The target is neutrophil gelatinase-associated lipocalin.

Target sequence: MPLGLLWLGLALLGALHAQAQDSTSDLIPAPPLSKVPLQQNFQDNQFQGKWYVVGLAGNAILREDKDPQKMYATIYELKEDKSYNVTSVLFRKKKCDYWIRTFVPGCQPGEFTLGNIKSYPGLTSYLVRVVSTNYNQHAMVFFKKVSQNREYFKITLYGRTKELTSELKENFIRFSKSLGLPENHIVFPVPIDQCIDG

Starting nanobody, numbered sequentially along the chain: QVQLAESGGGLVQAGGSLRLSCAASGRTPYILKMGWFRQAPGKERDFVAGISLLFRKIYYADSVKGRFTITRDNYKNTLYLQMDSLKPEDTAVYYCKGPYGPPNRRTAEDVWGQGTLVTVSS

Co-folded model of the target and the binder:
Amino acid sequence: MPLGLLWLGLALLGALHAQAQDSTSDLIPAPPLSKVPLQQNFQDNQFQGKWYVVGLAGNAILREDKDPQKMYATIYELKEDKSYNVTSVLFRKKKCDYWIRTFVPGCQPGEFTLGNIKSYPGLTSYLVRVVSTNYNQHAMVFFKKVSQNREYFKITLYGRTKELTSELKENFIRFSKSLGLPENHIVFPVPIDQCIDG
Amino acid sequence: QVQLAESGGGLVQAGGSLRLSCAASGRTPYILKMGWFRQAPGKERDFVAGISLLFRKIYYADSVKGRFTITRDNYKNTLYLQMDSLKPEDTAVYYCKGPYGPPNRRTAEDVWGQGTLVTVSS
Repeated sequence: MPLGLLWLGLALLGALHAQAQDSTSDLIPAPPLSKVPLQQNFQDNQFQGKWYVVGLAGNAILREDKDPQKMYATIYELKEDKSYNVTSVLFRKKKCDYWIRTFVPGCQPGEFTLGNIKSYPGLTSYLVRVVSTNYNQHAMVFFKKVSQNREYFKITLYGRTKELTSELKENFIRFSKSLGLPENHIVFPVPIDQCIDG
Repeated sequence: QVQLAESGGGLVQAGGSLRLSCAASGRTPYILKMGWFRQAPGKERDFVAGISLLFRKIYYADSVKGRFTITRDNYKNTLYLQMDSLKPEDTAVYYCKGPYGPPNRRTAEDVWGQGTLVTVSS
């Protein structure tokens, strides 16, 4: 059951991945947005480029010891209209899968919505908030969406490299727990070399 | 739908130069990477050079490093391959390749051009 894959951009795939019966009935509620900080003075030009997903947490994320989550990368490209082309690249089934979407600036700098949301079946709401970043090493980004009338949220820990300090990872864990997520909803994808380096 | 058209092939003497072009037409809102491949008679299709726009990297096969240069014109959506110091073993049909995808696609499809013949005489 690929609920973790739903956030990696696969939520909009066909019915082959719709078999997630138990996870659909007991979702941890999304936090109030008042608990989600916003990066002050967000610099959209500096946020561009490749980010490795070093940490991943969310109400649809579950740690699986038998099939650990592989690291993927997300590339942000700023367009002239100040929206981002956002591309995630994953190594899946021995191939590179590319997931492409547009993040349109929201109500304040560092917040975004999903462009052309009507093209995503069952998706009625999508919010992105950059929680914190120093642009050249790490970032934390909060996501919330409503899909098939169910509210999902996740936090990504981004790194410019595949490894981050224990301090940064512990801070990510503390933040994720402050939003109501237990330890088994917090994962650190395993670094790989396929697809995500170019 | 994206369509790729190669041009610029021909007959050239060893040591000479050619520039190949690959024009993309049709709906091309998103270009992830583009590249050149070649197929010599009786052989498999081999990688020559590529640009990953997503990762902003350029790649060359060892056999062409220092002699071939790949570039892209963003305005014309055209990929170029400058081939200098050509050798008879560079004789092949050269193909342009690019994965293109519409927004929100899980896997982009590979698109190939029709090919352009390069013959290098000794």

All structures and outcomes here come from computer prediction, with no binding measured.

The first trial, L32I/S52N/G101L, raises predicted affinity. In CDR3, Leu101 reaches the target's Ile100, where glycine made no steady contact. In CDR1, Ile32 keeps the target's Tyr98 but gives up Ile100, while Asn52 in CDR2 only grazes the target's Gly198. The added hydrophobic contact may help, but the pose also shifts and no substitution can be credited alone. All three carry forward.

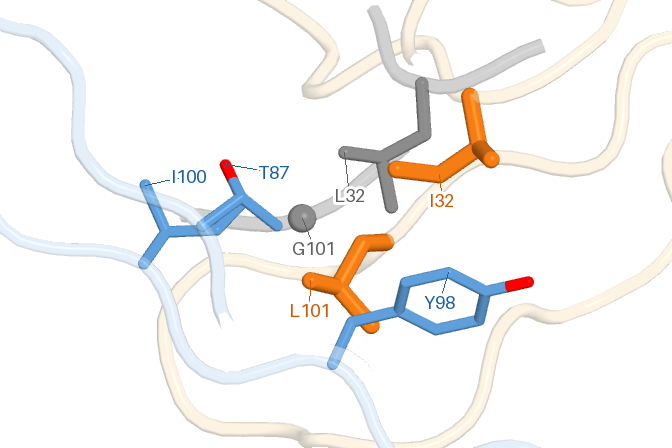
L32I and G101L near the target's Thr87, Tyr98 and Ile100, with old side chains gray, new ones orange and target residues blue. Each close-up shows one of several predicted models, with close polar atoms joined by dashes; the discussion ignores those that don't recur across predictions.

With L54Y/R56F/L101V, predicted binding is much weaker than for the current lead. The binder's Leu54 had rested against the target's Ile75, Thr87 and Tyr98, Arg56 had brushed Glu77, and Leu101 had touched Ile100. The variant cannot be placed reliably, so crowding by the new CDR2 rings is only a guess.

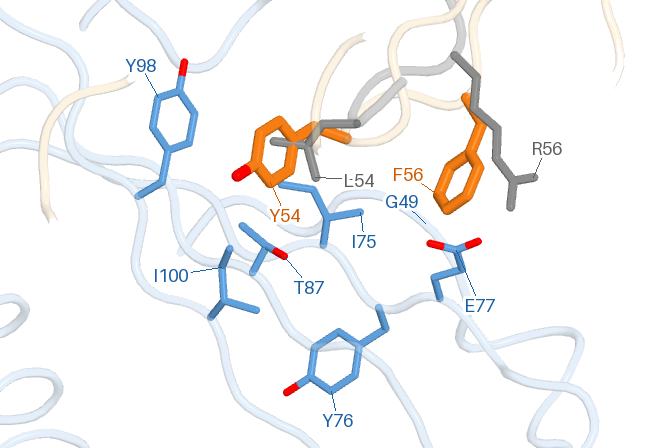
L54Y and R56F with the target's Ile75, Glu77, Thr87 and Tyr98.

L101F alone gives a poorer predicted binder. The ring loses leucine's contact with the target's Ile100 and finds no steady replacement. Contacts gained elsewhere do not compensate, suggesting that leucine's shape fits this spot better.

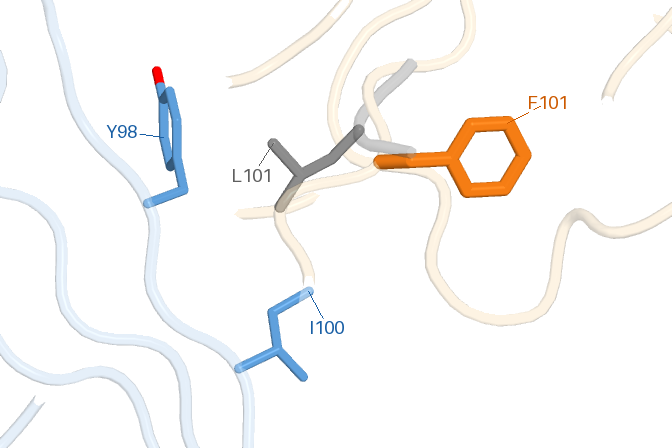
L101F beside the target's Tyr98 and Ile100.

Predicted affinity falls with I32V. Valine still touches the target's Tyr98, so the contacts offer no clear explanation, though a side chain one carbon smaller may cover the ring less fully.

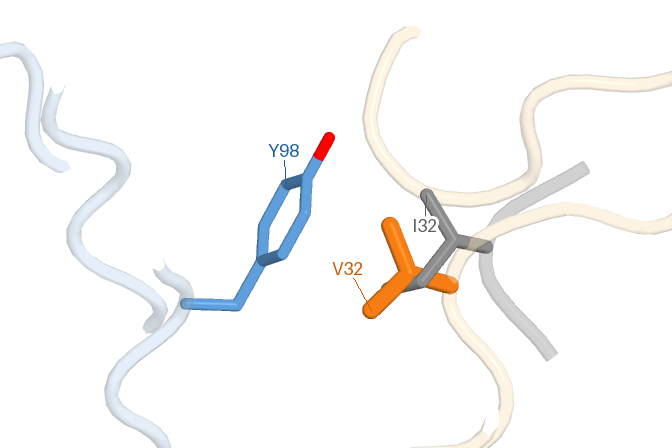
I32V beside the target's Tyr98.

P99S, in CDR3, makes predicted binding much stronger and joins the current lead. Neither proline nor serine has a steady target contact here. Elsewhere, the binder's Tyr30 gains a hydrogen bond to the target's Thr87, and its Phe55 gains contact with Val89. Proline restricts the backbone, so removing it may let the loop settle more favorably.

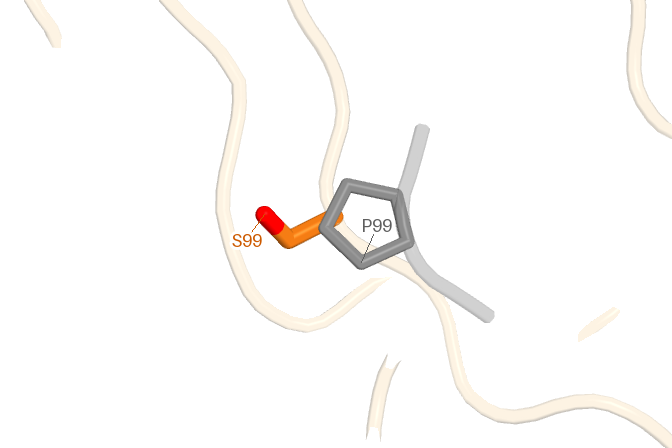
P99S, with no target residue close enough to draw.

I32L leaves predicted affinity about the same. Both isomers lie against the target's Tyr98, so with the valine result in mind, size may matter more than branching. The current lead keeps Ile32.

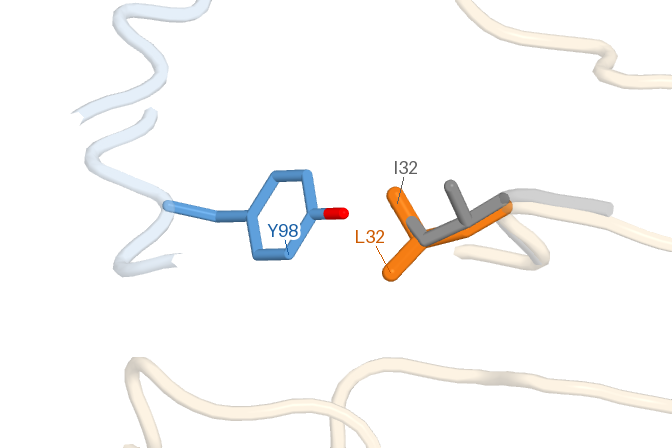
I32L next to the target's Tyr98.

T28D also makes little difference to predicted binding and is not kept. This CDR1 position has no steady target contact before or after, so the new charge has no evident partner.

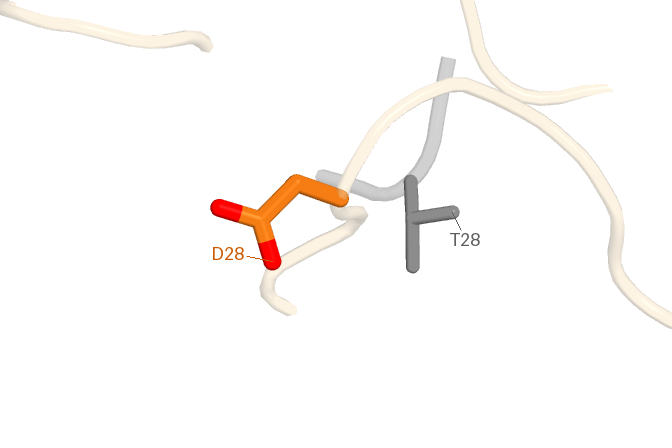
T28D, with no target residue near enough to show.

T107F yields a better predicted binder and becomes the current lead. In CDR3, threonine touched only the target's Lys95, whereas phenylalanine spreads across Lys93, Lys95, Cys96 and Asp97. Lysines have long hydrocarbon stems, which plausibly suit a ring. Next door, the binder's Arg106 gains a salt bridge to the target's Asp97 and hydrogen bonds to the backbone of Leu8 and Gly9, although the bond from Tyr30 to the target's Thr87 is lost.

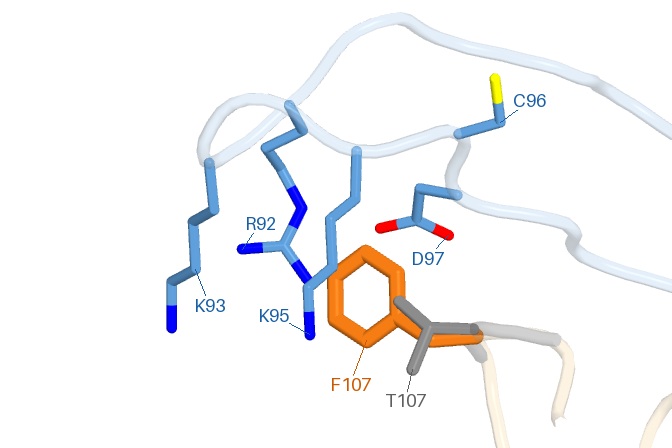
T107F with the target's Lys93, Lys95, Cys96 and Asp97.

Predicted affinity drops sharply with F55V/R56Y/Y59W, all in CDR2. The binder's Phe55 spanned the target's Lys50, Ile75, Val89 and Ile196 through Gly198, but valine reaches only Ile75. Tyr56 cannot make the salt bridge that Arg56 forms with the target's Glu77 in the current lead, and the binder's Lys57 loses its hydrogen bond to the Asp197 backbone. Trp59 leans on the target's Gly198, apparently a small return for these losses.

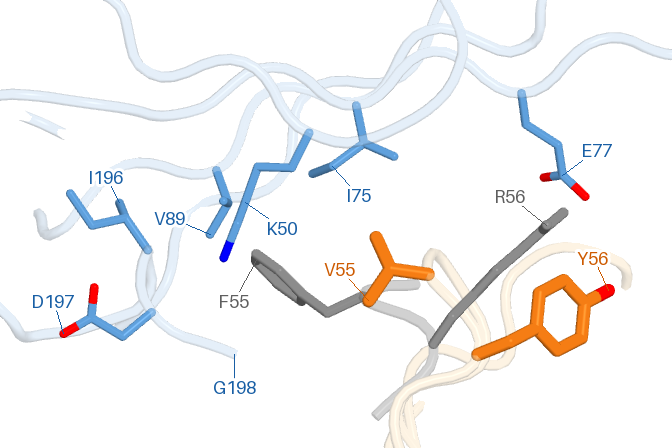
F55V and R56Y among the target's Lys50, Ile75, Glu77, Val89 and Ile196.

Tried on the current lead, L101F now makes predicted binding much weaker. Leucine contacts the target's Tyr98 and Ile100, and the ring adds Thr87 and Trp99, but the pose shifts. New hydrogen bonds form, while the binder's Arg56 loses the target's Glu77 and its Arg106 loses Leu8 and Gly9. Accommodating the ring seems to cost more than its contacts provide.

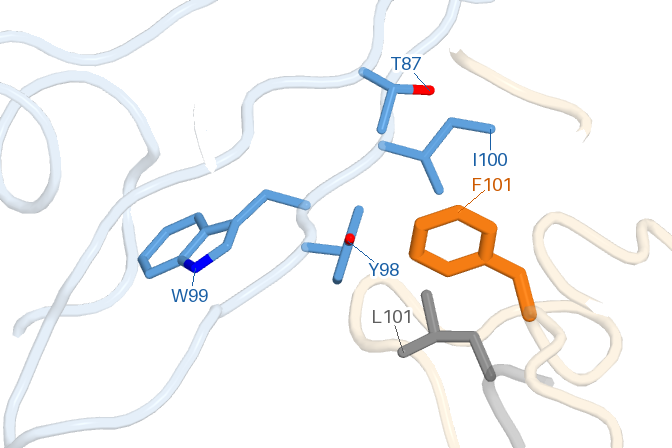
L101F with the target's Thr87, Tyr98, Trp99 and Ile100.

R106E is a far poorer predicted binder. Arginine paired with the target's Asp97, lay against Leu10 and Trp99, and hydrogen bonded to the backbone of Leu8, Gly9 and Tyr98. Glutamate keeps the backbone-to-backbone bond with Tyr98 and finds a salt bridge to the target's Arg92, but puts a negative charge beside Asp97. Repulsion and lost contacts probably both contribute.

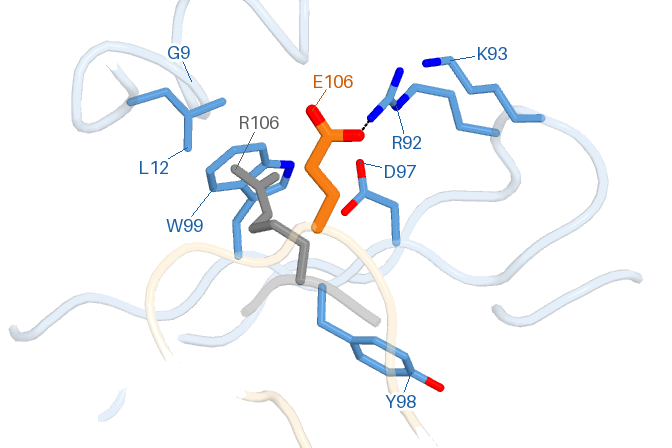
R106E near the target's Arg92, Asp97, Tyr98 and Trp99.

F55I/R56N/F107T lowers predicted affinity steeply. Of phenylalanine's partners on the target, Ile55 retains only Ile75. Asn56 loses the salt bridge to the target's Glu77, and Thr107 merely skims the stretch that the ring covered. With all these sites changed together, the cost cannot be apportioned.

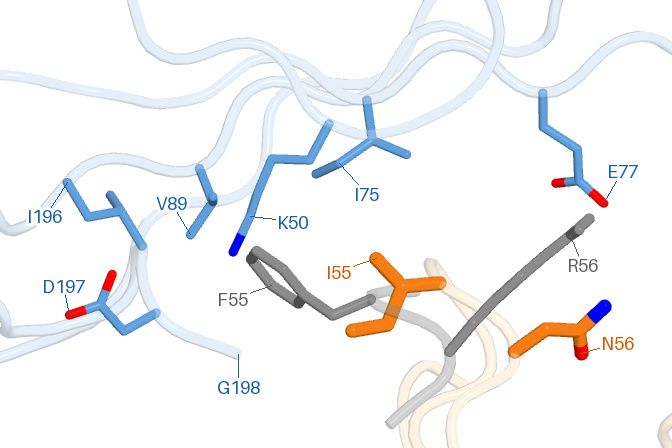
F55I and R56N with the target's Lys50, Ile75, Glu77 and Val89.

Predicted binding is weaker with Y30R, in CDR1. Arginine touches the target's Ile100 just as tyrosine did, but the binder's Arg106 loses the target's Leu8, Gly9 and Leu10 and sits near the like-charged Arg92. The cost may therefore be indirect.

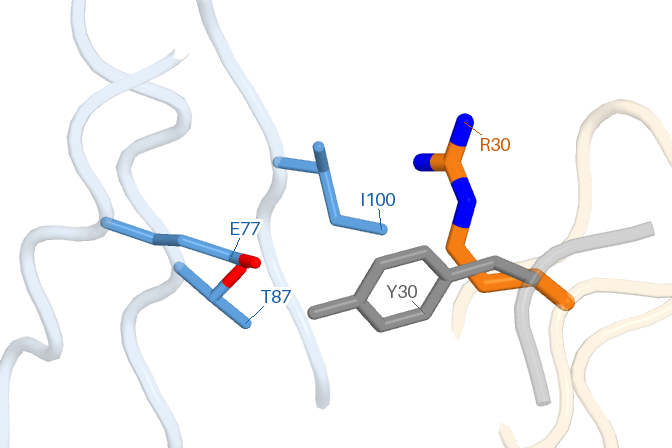
Y30R near the target's Glu77, Thr87 and Ile100.

I32F/R106K/F107Y makes a much poorer predicted binder. Phe32 still meets the target's Tyr98, and Tyr107 hydrogen bonds to Arg92 but loses Lys93 and Cys96. Lys106 keeps the positive charge yet lacks the bonds to the target's Asp97, Leu8 and Gly9, and the binder's Arg56 also loses its salt bridge. Arginine's branched tip may matter beyond its charge, though this trial does not isolate it.

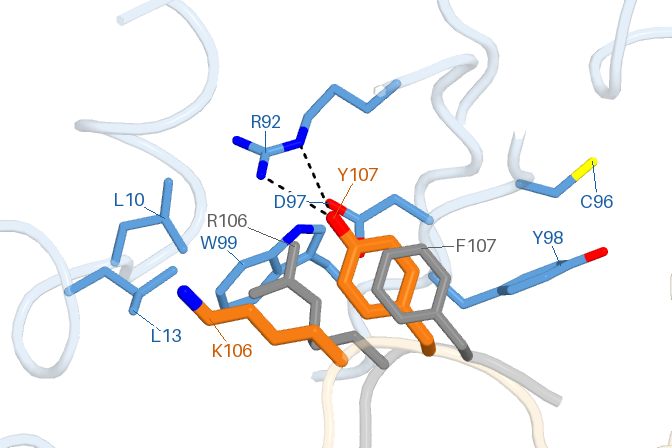
R106K and F107Y with the target's Leu10, Arg92, Asp97 and Trp99.

With Y30P/L54F/L101F, predicted affinity falls a long way. The original residues covered the target's Ile75, Thr87, Tyr98 and Ile100, and the variant has no dependable binding geometry to compare. L101F is already unfavorable alone, so little can be concluded about the other two substitutions.

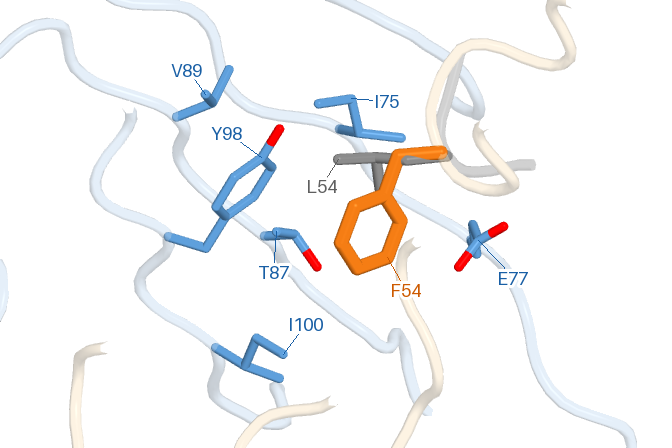
L54F among the target's Ile75, Thr87, Val89 and Tyr98.

R106W greatly weakens predicted binding. The model cannot settle on a placement, leaving the new contacts unknown. A rigid, neutral indole cannot form a salt bridge with the target's Asp97, and is unlikely to reproduce arginine's hydrogen bonds.

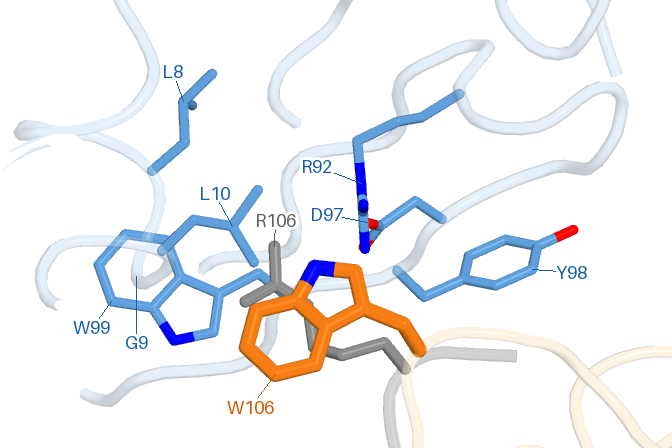
R106W laid onto the earlier design's pose, near the target's Leu8, Gly9, Asp97 and Trp99.

F55V by itself causes a large fall in predicted affinity. Valine touches the target's Lys50 and Ile75 but misses Val89 and Ile196 through Gly198. The binder's Lys57 and Arg106 also lose hydrogen bonds to the target's backbone. The ring appears to bridge the strands and the target's C-terminal tail in a way that smaller side chains cannot.

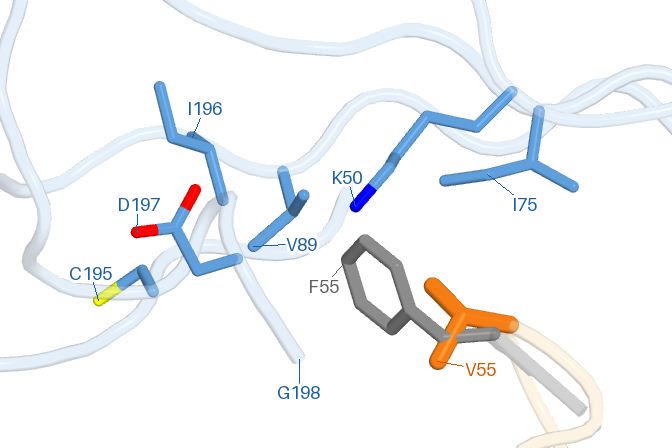
F55V with the target's Lys50, Ile75, Val89 and Ile196 through Gly198.

Predicted binding is far weaker for I32H/L101I/R106N. His32 adds a hydrogen bond to the target's Tyr98, and Ile101 keeps leucine's partners. Asn106 holds the target's Tyr98 and Trp99 but loses Asp97 and Leu8 through Leu10, while the binder's Arg56 loses its salt bridge. Given the single substitutions at 106, removing that arginine is a likely contributor.

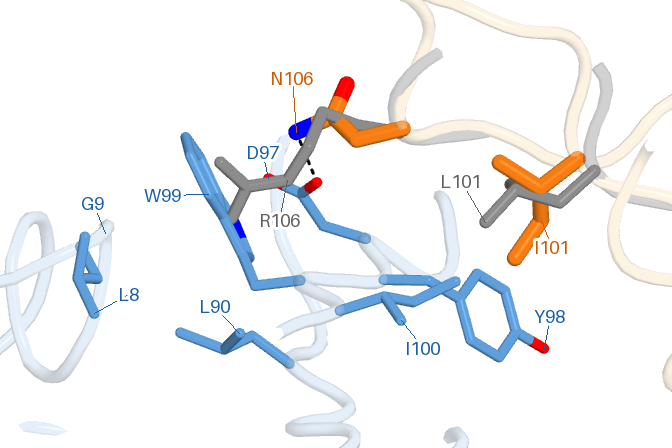
R106N and L101I near the target's Asp97, Tyr98, Trp99 and Ile100.

The best design overall carries L32I/S52N/P99S/G101L/T107F. It is a much better predicted binder than the start, with a confidently modelled interface.

Final sequence: QVQLAESGGGLVQAGGSLRLSCAASGRTPYIIKMGWFRQAPGKERDFVAGINLLFRKIYYADSVKGRFTITRDNYKNTLYLQMDSLKPEDTAVYYCKGSYLPPNRRFAEDVWGQGTLVTVSS

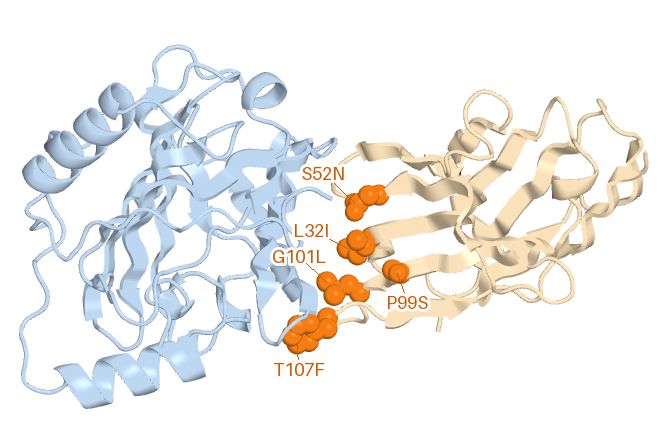
The final complex, with the target pale blue, the binder pale orange and side chains that differ from the start as orange spheres.

For this target, the predictions most clearly favor phenylalanine at binder position 55, spanning the target's Ile75, Val89 and C-terminal tail, and arginine at 106, pairing with the target's Asp97 and bonding to nearby backbone. They also favor phenylalanine at 107 over the target's Lys93 to Asp97 stretch, and serine over proline at 99. Around the target's Tyr98 and Ile100, the preferred binder residues are tyrosine at 30, isoleucine or leucine at 32, and leucine at 101. The binder's Leu54 and Arg56, the latter paired with the target's Glu77, look worth keeping, though neither is tested alone.

The predictions disfavor shrinking binder positions 32 or 55, putting arginine at 30 or phenylalanine at 101, and replacing Arg106, even when the substitution brings a new contact of its own.